The target was a bacterial DUF5615 family PIN-like protein.

Target sequence: MRFLVDEQLPPALARYLSLAGHDAQHVSDIGLARAADSVVWREAMRIGAILVSKDEDFVSLVPSSQGQGRLIWMRTGNASRAAIIQTFEAALPQLLEALASGESIIEVNDGQSSS

Starting nanobody, numbered sequentially along the chain: EVQLVESGGGLVQPGGSLRLSCAASGRSISDFILAWYRQAPGKGRELVAGIAFLGLGFYADSVKGRFTISRDNAKNTLYLQMNSLRPEDTAVYYCAATDIFSDRPVRGGPRLWDYWGQGTLVTVSS

Folding the sequences together gives this model.
């Protein structure tokens, strides 16, 4: 799958996703590190990437994308970089299954359990 | 200064086993995402296995079911257990690490790794 990791998440998350066999970039790799949310969202849709972000403002953009935009919403608060990556690592099998089943918004919490 | 040193390579017969070690110094591997790569003569380096924090290994299709990656943070060491070895597993094996605190841009391929070892030779031959 293809992922775009937003500014507030560590670049190492994209490195983890690349290790797991995915095509992953951080917004800083493509010159979007300071871009407005709308620019980041449009680029994710243009390249067919799943956006990974802490910013809930993207949640409201998913319905208006008519099935083209997909979001992983990280609700980890002020977690350390290691804790963010561990949370994503624990959730990854369920995330991939949910994306394959057609879900467009997947919420990830620091509890490592999904509902 | 972070250094990675591989060991455990050698000559082994087809069907045999080896265990590679990668000892880290300078920093704790608890801050790294880690991998093993290999390079056969005349070929590029290819990912063999990777591991992050929770012990879930990622494997190239050619080694799945035969190789196991693991880490021991207390010993500051990454391992690769290689079973059912085949002649096509002959290569120089490298450990690699990426620092989760680095702000270096993410790129595909070998450039996403901050540190590399110098390699250990594994030869699988009768």
């Amino acid at each position: 799958m293809r992922f775009l990791v937003d500014e507030q998440l560590p670049p190492a998350l994209a490195r983890y996703l690349s290790l797991a066999g995915h095509d992953a970039q951080h917004v800083s790799d493509i010159g979007l590190a300071r871009a407005a949310d709308s620019v980041v969202w449009r680029e994710a849709m243009r390249i067919g990437a799943i956006l990974v972000s802490k910013d809930e403002d993207f949640v409201s953009l998913v319905p208006s994308s008519q099935g083209q935009g997909r979001l992983i919403w990280m609700r980890t608060g002020n977690a350390s970089r290691a804790a963010i990556i561990q949370t994503f690592e624990a959730a990854l099998p369920q995330l991939l299954e949910a994306l394959a089943s057609g879900e467009s918004i997947i919420e990830v919490n620091d509890g490592q359990s999904s509902s | 200064e972070v250094q990675l040193v591989e060991s455990g390579g050698g000559l082994v017969q087809p069907g045999g086993s080896l265990r590679l070690s990668c000892a880290a110094s300078g920093r704790s591997i608890s801050d790294f995402i880690l991998a093993w790569y290999r390079q056969a003569p005349g070929k590029g380096r290819e990912l063999v296995a990777g591991i992050a924090f929770l012990g879930l290994g990622f494997y190239a299709d050619s080694v799945k079911g035969r190789f196991t990656i693991s880490r021991d943070n207390a010993k500051n060491t990454l391992y690769l257990q290689m079973n059912s070895l085949r002649p096509e597993d002959t290569a120089v094996y490298y450990c690699a690490a990426t620092d989760i605190f680095s702000d270096r841009p993410v790129r595909g391929g070998p450039r996403l790794w901050d540190y590399w070892g110098q390699g250990t030779l594994v030869t699988v031959s009768s």

Every structure and binding outcome described here came from computation rather than experiment.

## Step 1: Phe58His and Leu112Met

The nanobody's Phe58, in CDR2, lay against the target's helical Tyr16, Leu19 and Ala20, while Leu112 in CDR3 grazed target Arg15 and Ser18. Our calculations indicated that Phe58His with Leu112Met strongly favored complex formation, and this design became the current lead.

His58 kept Tyr16 and Ala20 but released Leu19, and Met112 settled against Arg15. Flexible methionine may fit better along the arginine, although neither mutation was tested alone.

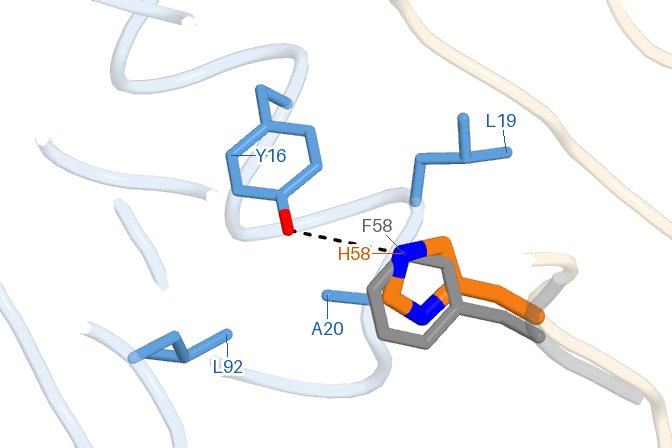
Phe58His, with the old side chain in gray, the new one in orange, and target Tyr16, Leu19, Ala20 and Leu92 in blue. These views use one predicted model apiece and draw its polar contacts as dashes; only those that persist from model to model count as bonds in the text.

## Step 2: Ile33Val and His58Trp

Ile33 in CDR1 shared target Tyr16 with His58, which also touched Ala20. When it came to Ile33Val with His58Trp, predicted binding stayed about where it was, and the current lead stood.

Val33 shifted to target Leu19, while Trp58 covered Tyr16, Leu19 and Ala20 and hydrogen-bonded to the Leu19 backbone. CDR2 gained backbone hydrogen bonds as CDR3 lost some, so the changes may have canceled out.

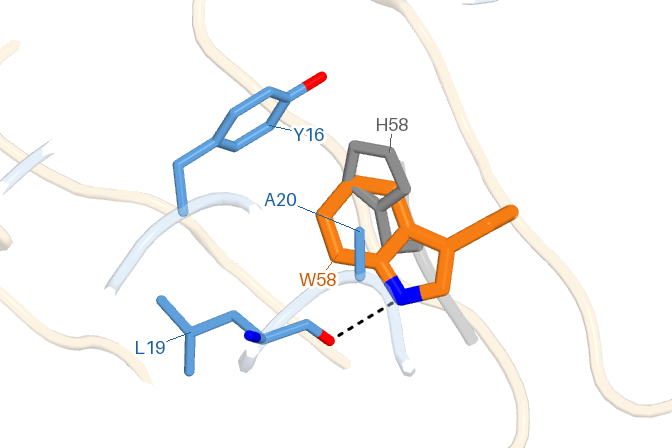
His58Trp beside target Tyr16, Leu19 and Ala20.

## Step 3: Phe101Leu and Val106Ile

In CDR3, Phe101 rested on target Arg81, and Val106 touched Ala14 and Arg15 while its backbone bonded to Asp29. For modelled binding, Phe101Leu with Val106Ile was highly detrimental.

Ile106 additionally reached target Pro11 and His26. Leu101 made a backbone hydrogen bond to Arg81, but the binder's Ile100 lost its own. Losing the aromatic ring against arginine could have been the cost, as could crowding at position 106.

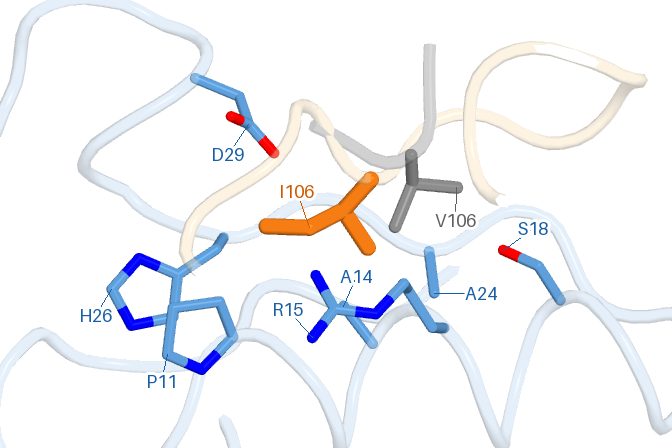
Val106Ile among target Pro11, Ala14, Arg15, His26 and Asp29.

## Step 4: Pro105Tyr

Pro105 in CDR3 only brushed target Asp29. For Pro105Tyr, the model returned essentially unaltered binding.

The tyrosine spread over target Ala14, Arg15, Ala24, Gln25 and Asp29 and hydrogen-bonded to the Ala24 backbone. However, the binder's Arg107 now approached target Arg2, and repulsion may have offset the added packing.

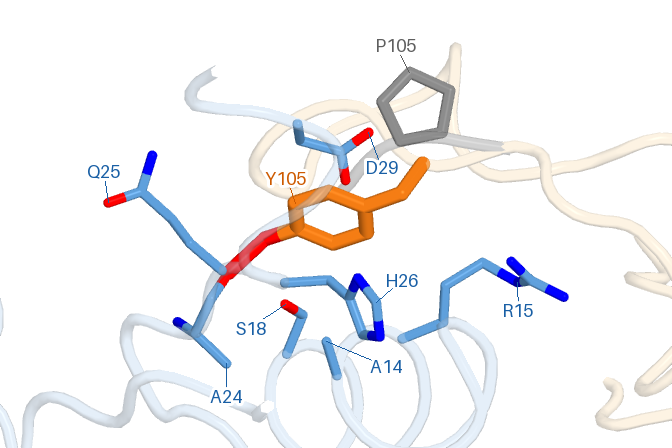
Pro105Tyr with target Ala14, Arg15, Ala24, Gln25 and Asp29.

## Step 5: Ile33Val

Ile33Val, now alone, shortened the side chain that leaned on target Tyr16. Our calculations indicated that it strongly disfavored complex formation.

Valine again traded Tyr16 for Leu19, which lost its contact with the binder's framework Leu47, and the hydrogen bonds around target Arg15 rearranged. Isoleucine's extra carbon seemed necessary to reach Tyr16, and Trp58 had probably compensated in step 2.

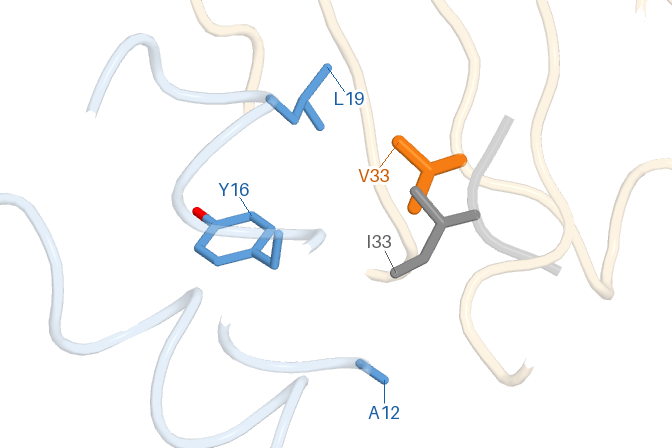
Ile33Val near target Ala12, Tyr16 and Leu19.

## Step 6: Gly50Ile

Gly50 in CDR2 made only glancing contact with target Leu19. With Gly50Ile, predicted binding got much worse.

Ile50 did pack against Leu19, but CDR3 lost hydrogen bonds to target Arg15 and Arg81. A rigid side chain branching next to the backbone may have nudged the nanobody out of position.

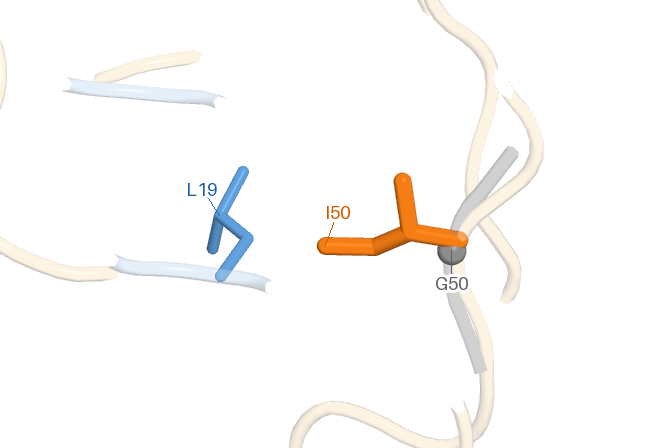
Gly50Ile next to target Leu19.

## Step 7: Ile33Glu

Ile33Glu put a charge where isoleucine had met target Tyr16. For computed binding, it was severely detrimental.

The complex could not be modelled reliably, leaving no contacts to interpret. Burying a carboxylate against this largely hydrophobic helix face would plausibly be expensive.

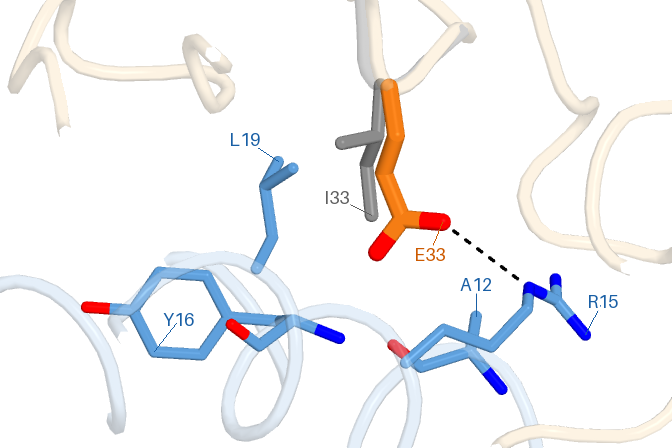
Ile33Glu with target Ala12, Arg15, Tyr16 and Leu19.

## Step 8: Leu54His and Pro105Asn

Leu54 in CDR2 touched target Gln86, Glu89 and Ala90, with a backbone hydrogen bond to Glu89, while Pro105 skimmed Asp29. The model's output for Leu54His with Pro105Asn was roughly unchanged binding.

His54 gave up only Gln86, and Asn105 hydrogen-bonded to Asp29. Such a bond competes with water, which may be why the pair brought no net gain.

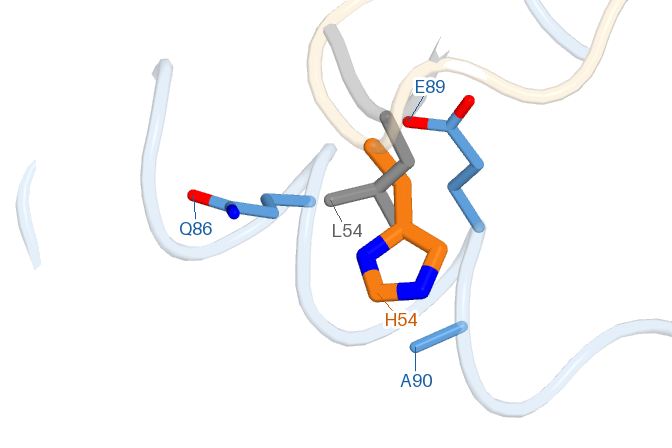
Leu54His beside target Gln86, Glu89 and Ala90.

## Step 9: Ile100Asn and Phe101Gln

Ile100 in CDR3 nestled among target Ala12, Arg81, Ala82 and Ile85, its backbone bonded to the same Arg81 that Phe101 covered. Our calculations indicated that Ile100Asn with Phe101Gln heavily disfavored association.

Asn100 retained only Ala82, Gln101 hardly reached Arg81, and hydrogen bonds to target Arg15 disappeared. Polar amides were apparently poor substitutes for this hydrophobic pair, though their effects could not be separated here.

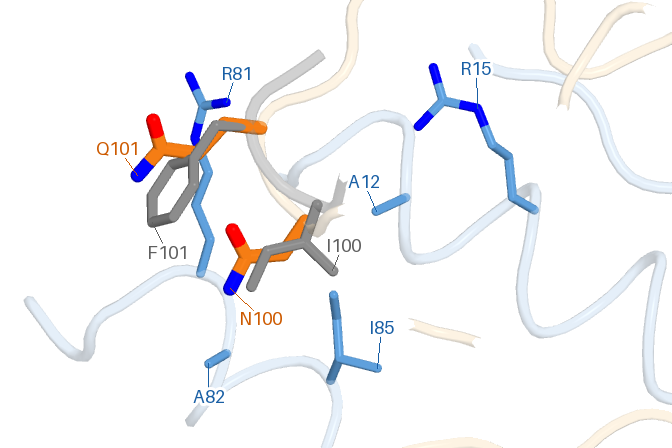
Ile100Asn and Phe101Gln with target Ala12, Arg15, Arg81, Ala82 and Ile85.

## Step 10: Gly50Met and Ile100Val

Gly50Met added a side chain at the edge of target Leu19, while Ile100Val trimmed the one among target Ala12, Arg81, Ala82 and Ile85. With this pair, predicted binding got worse.

Met50 reached target Tyr16, Leu19 and Ala20, whereas Val100 stopped packing against Arg81 and Ala82. The new contacts apparently did not make up for those lost.

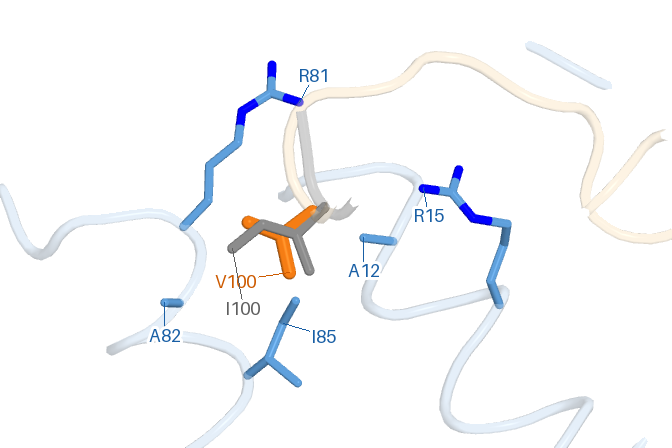
Ile100Val, one of the paired mutations, amid target Ala12, Arg15, Arg81, Ala82 and Ile85.

## Step 11: Ile100Val

Ile100Val alone removed one carbon from that same cluster. For modelled binding, it was detrimental.

Val100 lost target Ala82, and the binder also lost Ile33's packing against Tyr16 and Thr98's hydrogen bond to Arg15. Valine probably underfilled the site. That could account for step 10, suggesting that flexible methionine was tolerated better than isoleucine at position 50.

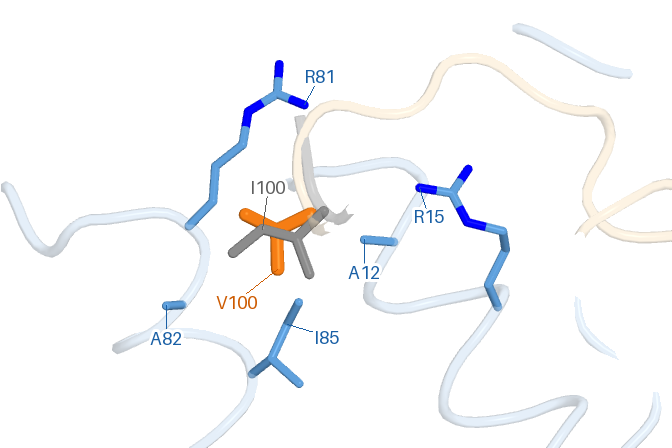
Ile100Val with target Ala12, Arg15, Arg81, Ala82 and Ile85.

## Step 12: Leu54Tyr

Leu54Tyr placed a ring where leucine had lain across target Gln86, Glu89 and Ala90. The model reported about the same binding.

Like histidine before it, tyrosine released Gln86 but kept the other contacts. The backbone hydrogen bond to Glu89 likely mattered more than the identity of the side chain.

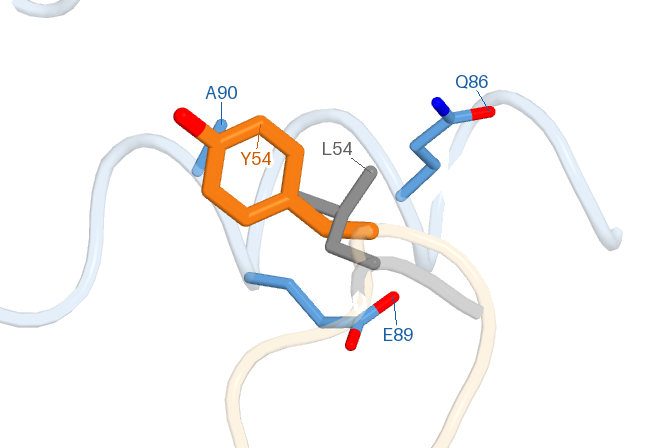
Leu54Tyr alongside target Gln86, Glu89 and Ala90.

## Step 13: Asp103Gln

Asp103 in CDR3 lightly touched target Pro11, Arg15 and Arg81, and had formed a salt bridge with Arg81 in the starting design. Our calculations indicated that Asp103Gln disfavored complex formation.

Gln103 merely grazed Arg15, which lost its hydrogen bonds to the binder's Thr98 and Asp99. A negative charge near two arginines probably helped even without close contact.

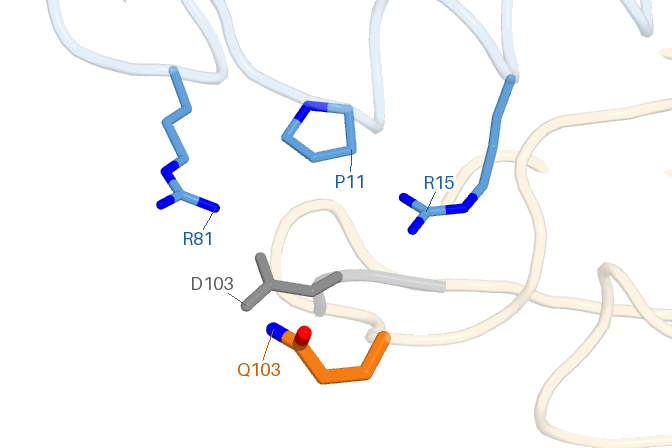
Asp103Gln near target Pro11, Arg15 and Arg81.

## Step 14: Ile51Ala

Ile51 in CDR2 scarcely met target Leu19. When it came to Ile51Ala, predicted binding stayed much as it was, leaving the step 1 design as the current lead.

Alanine was equally peripheral, although the binder's Ile33 picked up target Ala12. This side chain seemed to contribute little to the interface.

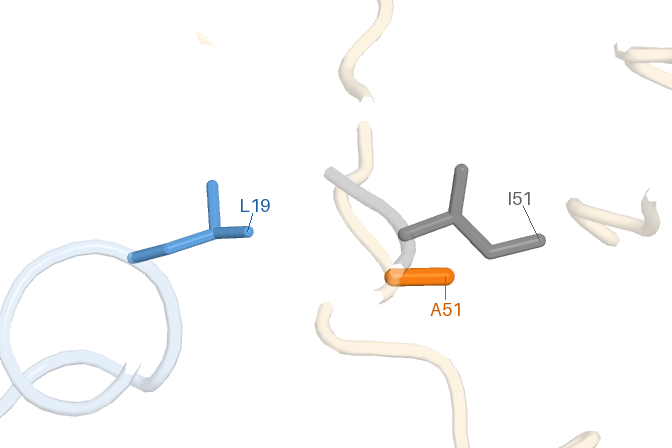
Ile51Ala with target Leu19.

## Step 15: Gly55Glu

Gly55 in CDR2 sat at the fringe of target Glu89. For computed binding, Gly55Glu was beneficial, and it was carried into the current lead.

Glu55 found no stable partner on the target, while the binder's Phe53 gained target Ala82. Replacing glycine may have steadied the loop, but the contacts offered no direct explanation.

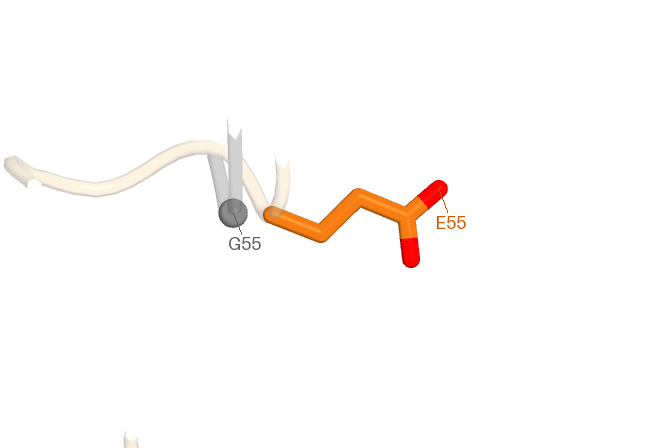
Gly55Glu, with no target residue close enough to be drawn.

## Step 16: Thr98Leu

Thr98 in CDR3 lay against target Arg15 and hydrogen-bonded to it. For Thr98Leu, the model returned improved binding, and this mutation also joined the current lead.

Leu98 kept the Arg15 packing and added target Ala12. Threonine's hydrogen bond went, as did backbone bonds from the binder's Asp99 and Ser102 to Arg15. Hydrophobic burial apparently outweighed them, so similar losses need not have caused the earlier setbacks.

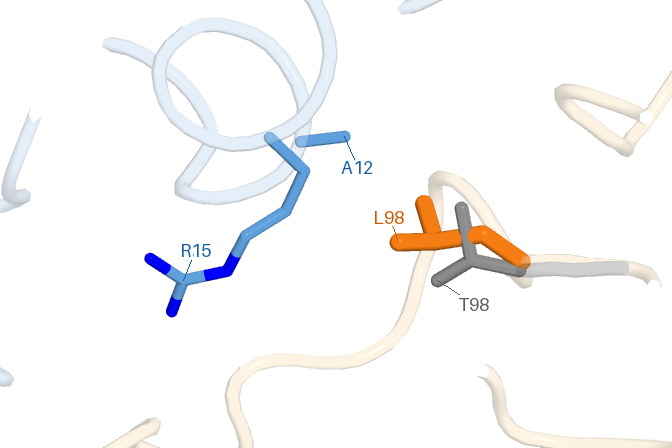
Thr98Leu beside target Ala12 and Arg15.

## Step 17: Ile100Asn

Ile100Asn, this time alone, replaced the isoleucine still seated among target Ala12, Arg81, Ala82 and Ile85. Our calculations indicated that it strongly disfavored complex formation.

Asn100 lost Ala12, Ile85 and the backbone bond to Arg81, and the binder's Leu98 also left Ala12. Asparagine is not much smaller than isoleucine, so polarity was the likelier problem.

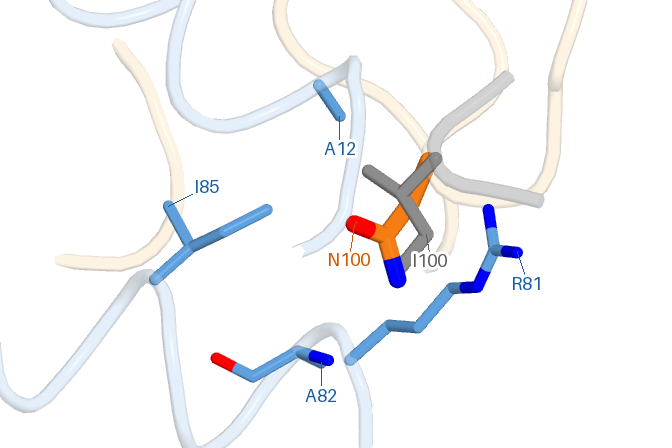
Ile100Asn among target Ala12, Arg81, Ala82 and Ile85.

## Step 18: Leu54Tyr and Ile100Tyr

Leu54 still spanned target Gln86, Glu89 and Ala90, and Ile100 bridged target Ala12 and the helix carrying Ile85. With Leu54Tyr and Ile100Tyr together, predicted binding got much worse.

Tyr54 preserved leucine's contacts, but Tyr100 held only Ile85, and the binder's Leu98 lost Ala12. Since Leu54Tyr had been neutral in an earlier background, an oversized ring at position 100 was the probable cause.

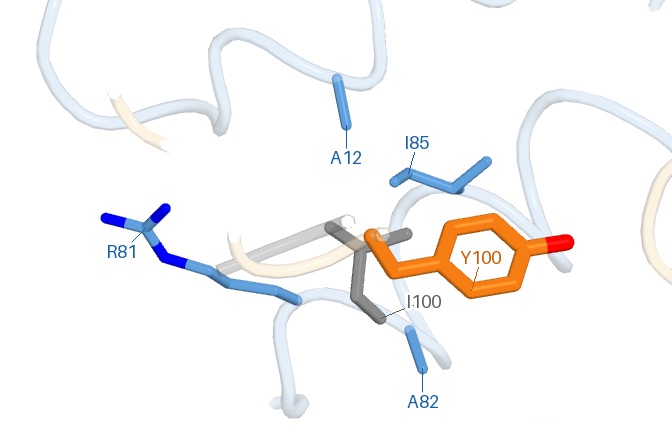
Ile100Tyr with target Ala12, Arg81, Ala82 and Ile85.

## The final design and the target's preferences

The best design came from step 16 and carried Phe58His, Leu112Met, Gly55Glu and Thr98Leu. Its interface was modelled with confidence, and its predicted binding was far better than the starting nanobody's.

Final sequence: EVQLVESGGGLVQPGGSLRLSCAASGRSISDFILAWYRQAPGKGRELVAGIAFLELGHYADSVKGRFTISRDNAKNTLYLQMNSLRPEDTAVYYCAALDIFSDRPVRGGPRMWDYWGQGTLVTVSS

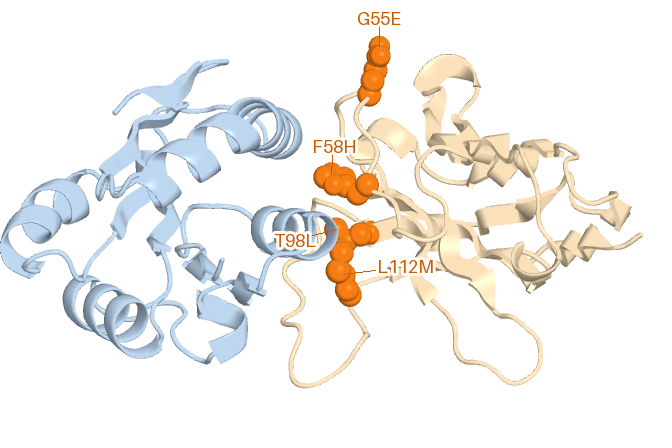
The final complex, with the target in pale blue, the binder in pale orange and side chains that differ from the start as orange spheres.

The predictions favored closely fitted hydrophobic side chains against the target's helices. Isoleucine was preferred at binder position 100, between target Ala12, Ala82 and Ile85, and at position 33, against Tyr16. Leucine suited position 98, over Ala12 and Arg15. His58 and Met112 were favored as a pair, and Glu55 without any steady contact.

The favored design also kept aromatic Phe101 and acidic Asp103 beside target Arg81, Leu47 and Trp113 on target Leu19, and backbone hydrogen bonds from positions 53 and 54 to target Glu89. Binder positions 51, 54 and 105 tolerated the replacements tried.

The predictions argued against shortening position 33 on its own or charging it, placing smaller, polar or bulky aromatic residues at 100, putting isoleucine at 50, neutralizing 103, and combining Leu101 with Ile106. Extra contacts alone were a poor guide to predicted binding, which seemed to depend more on preserving the hydrophobic fit.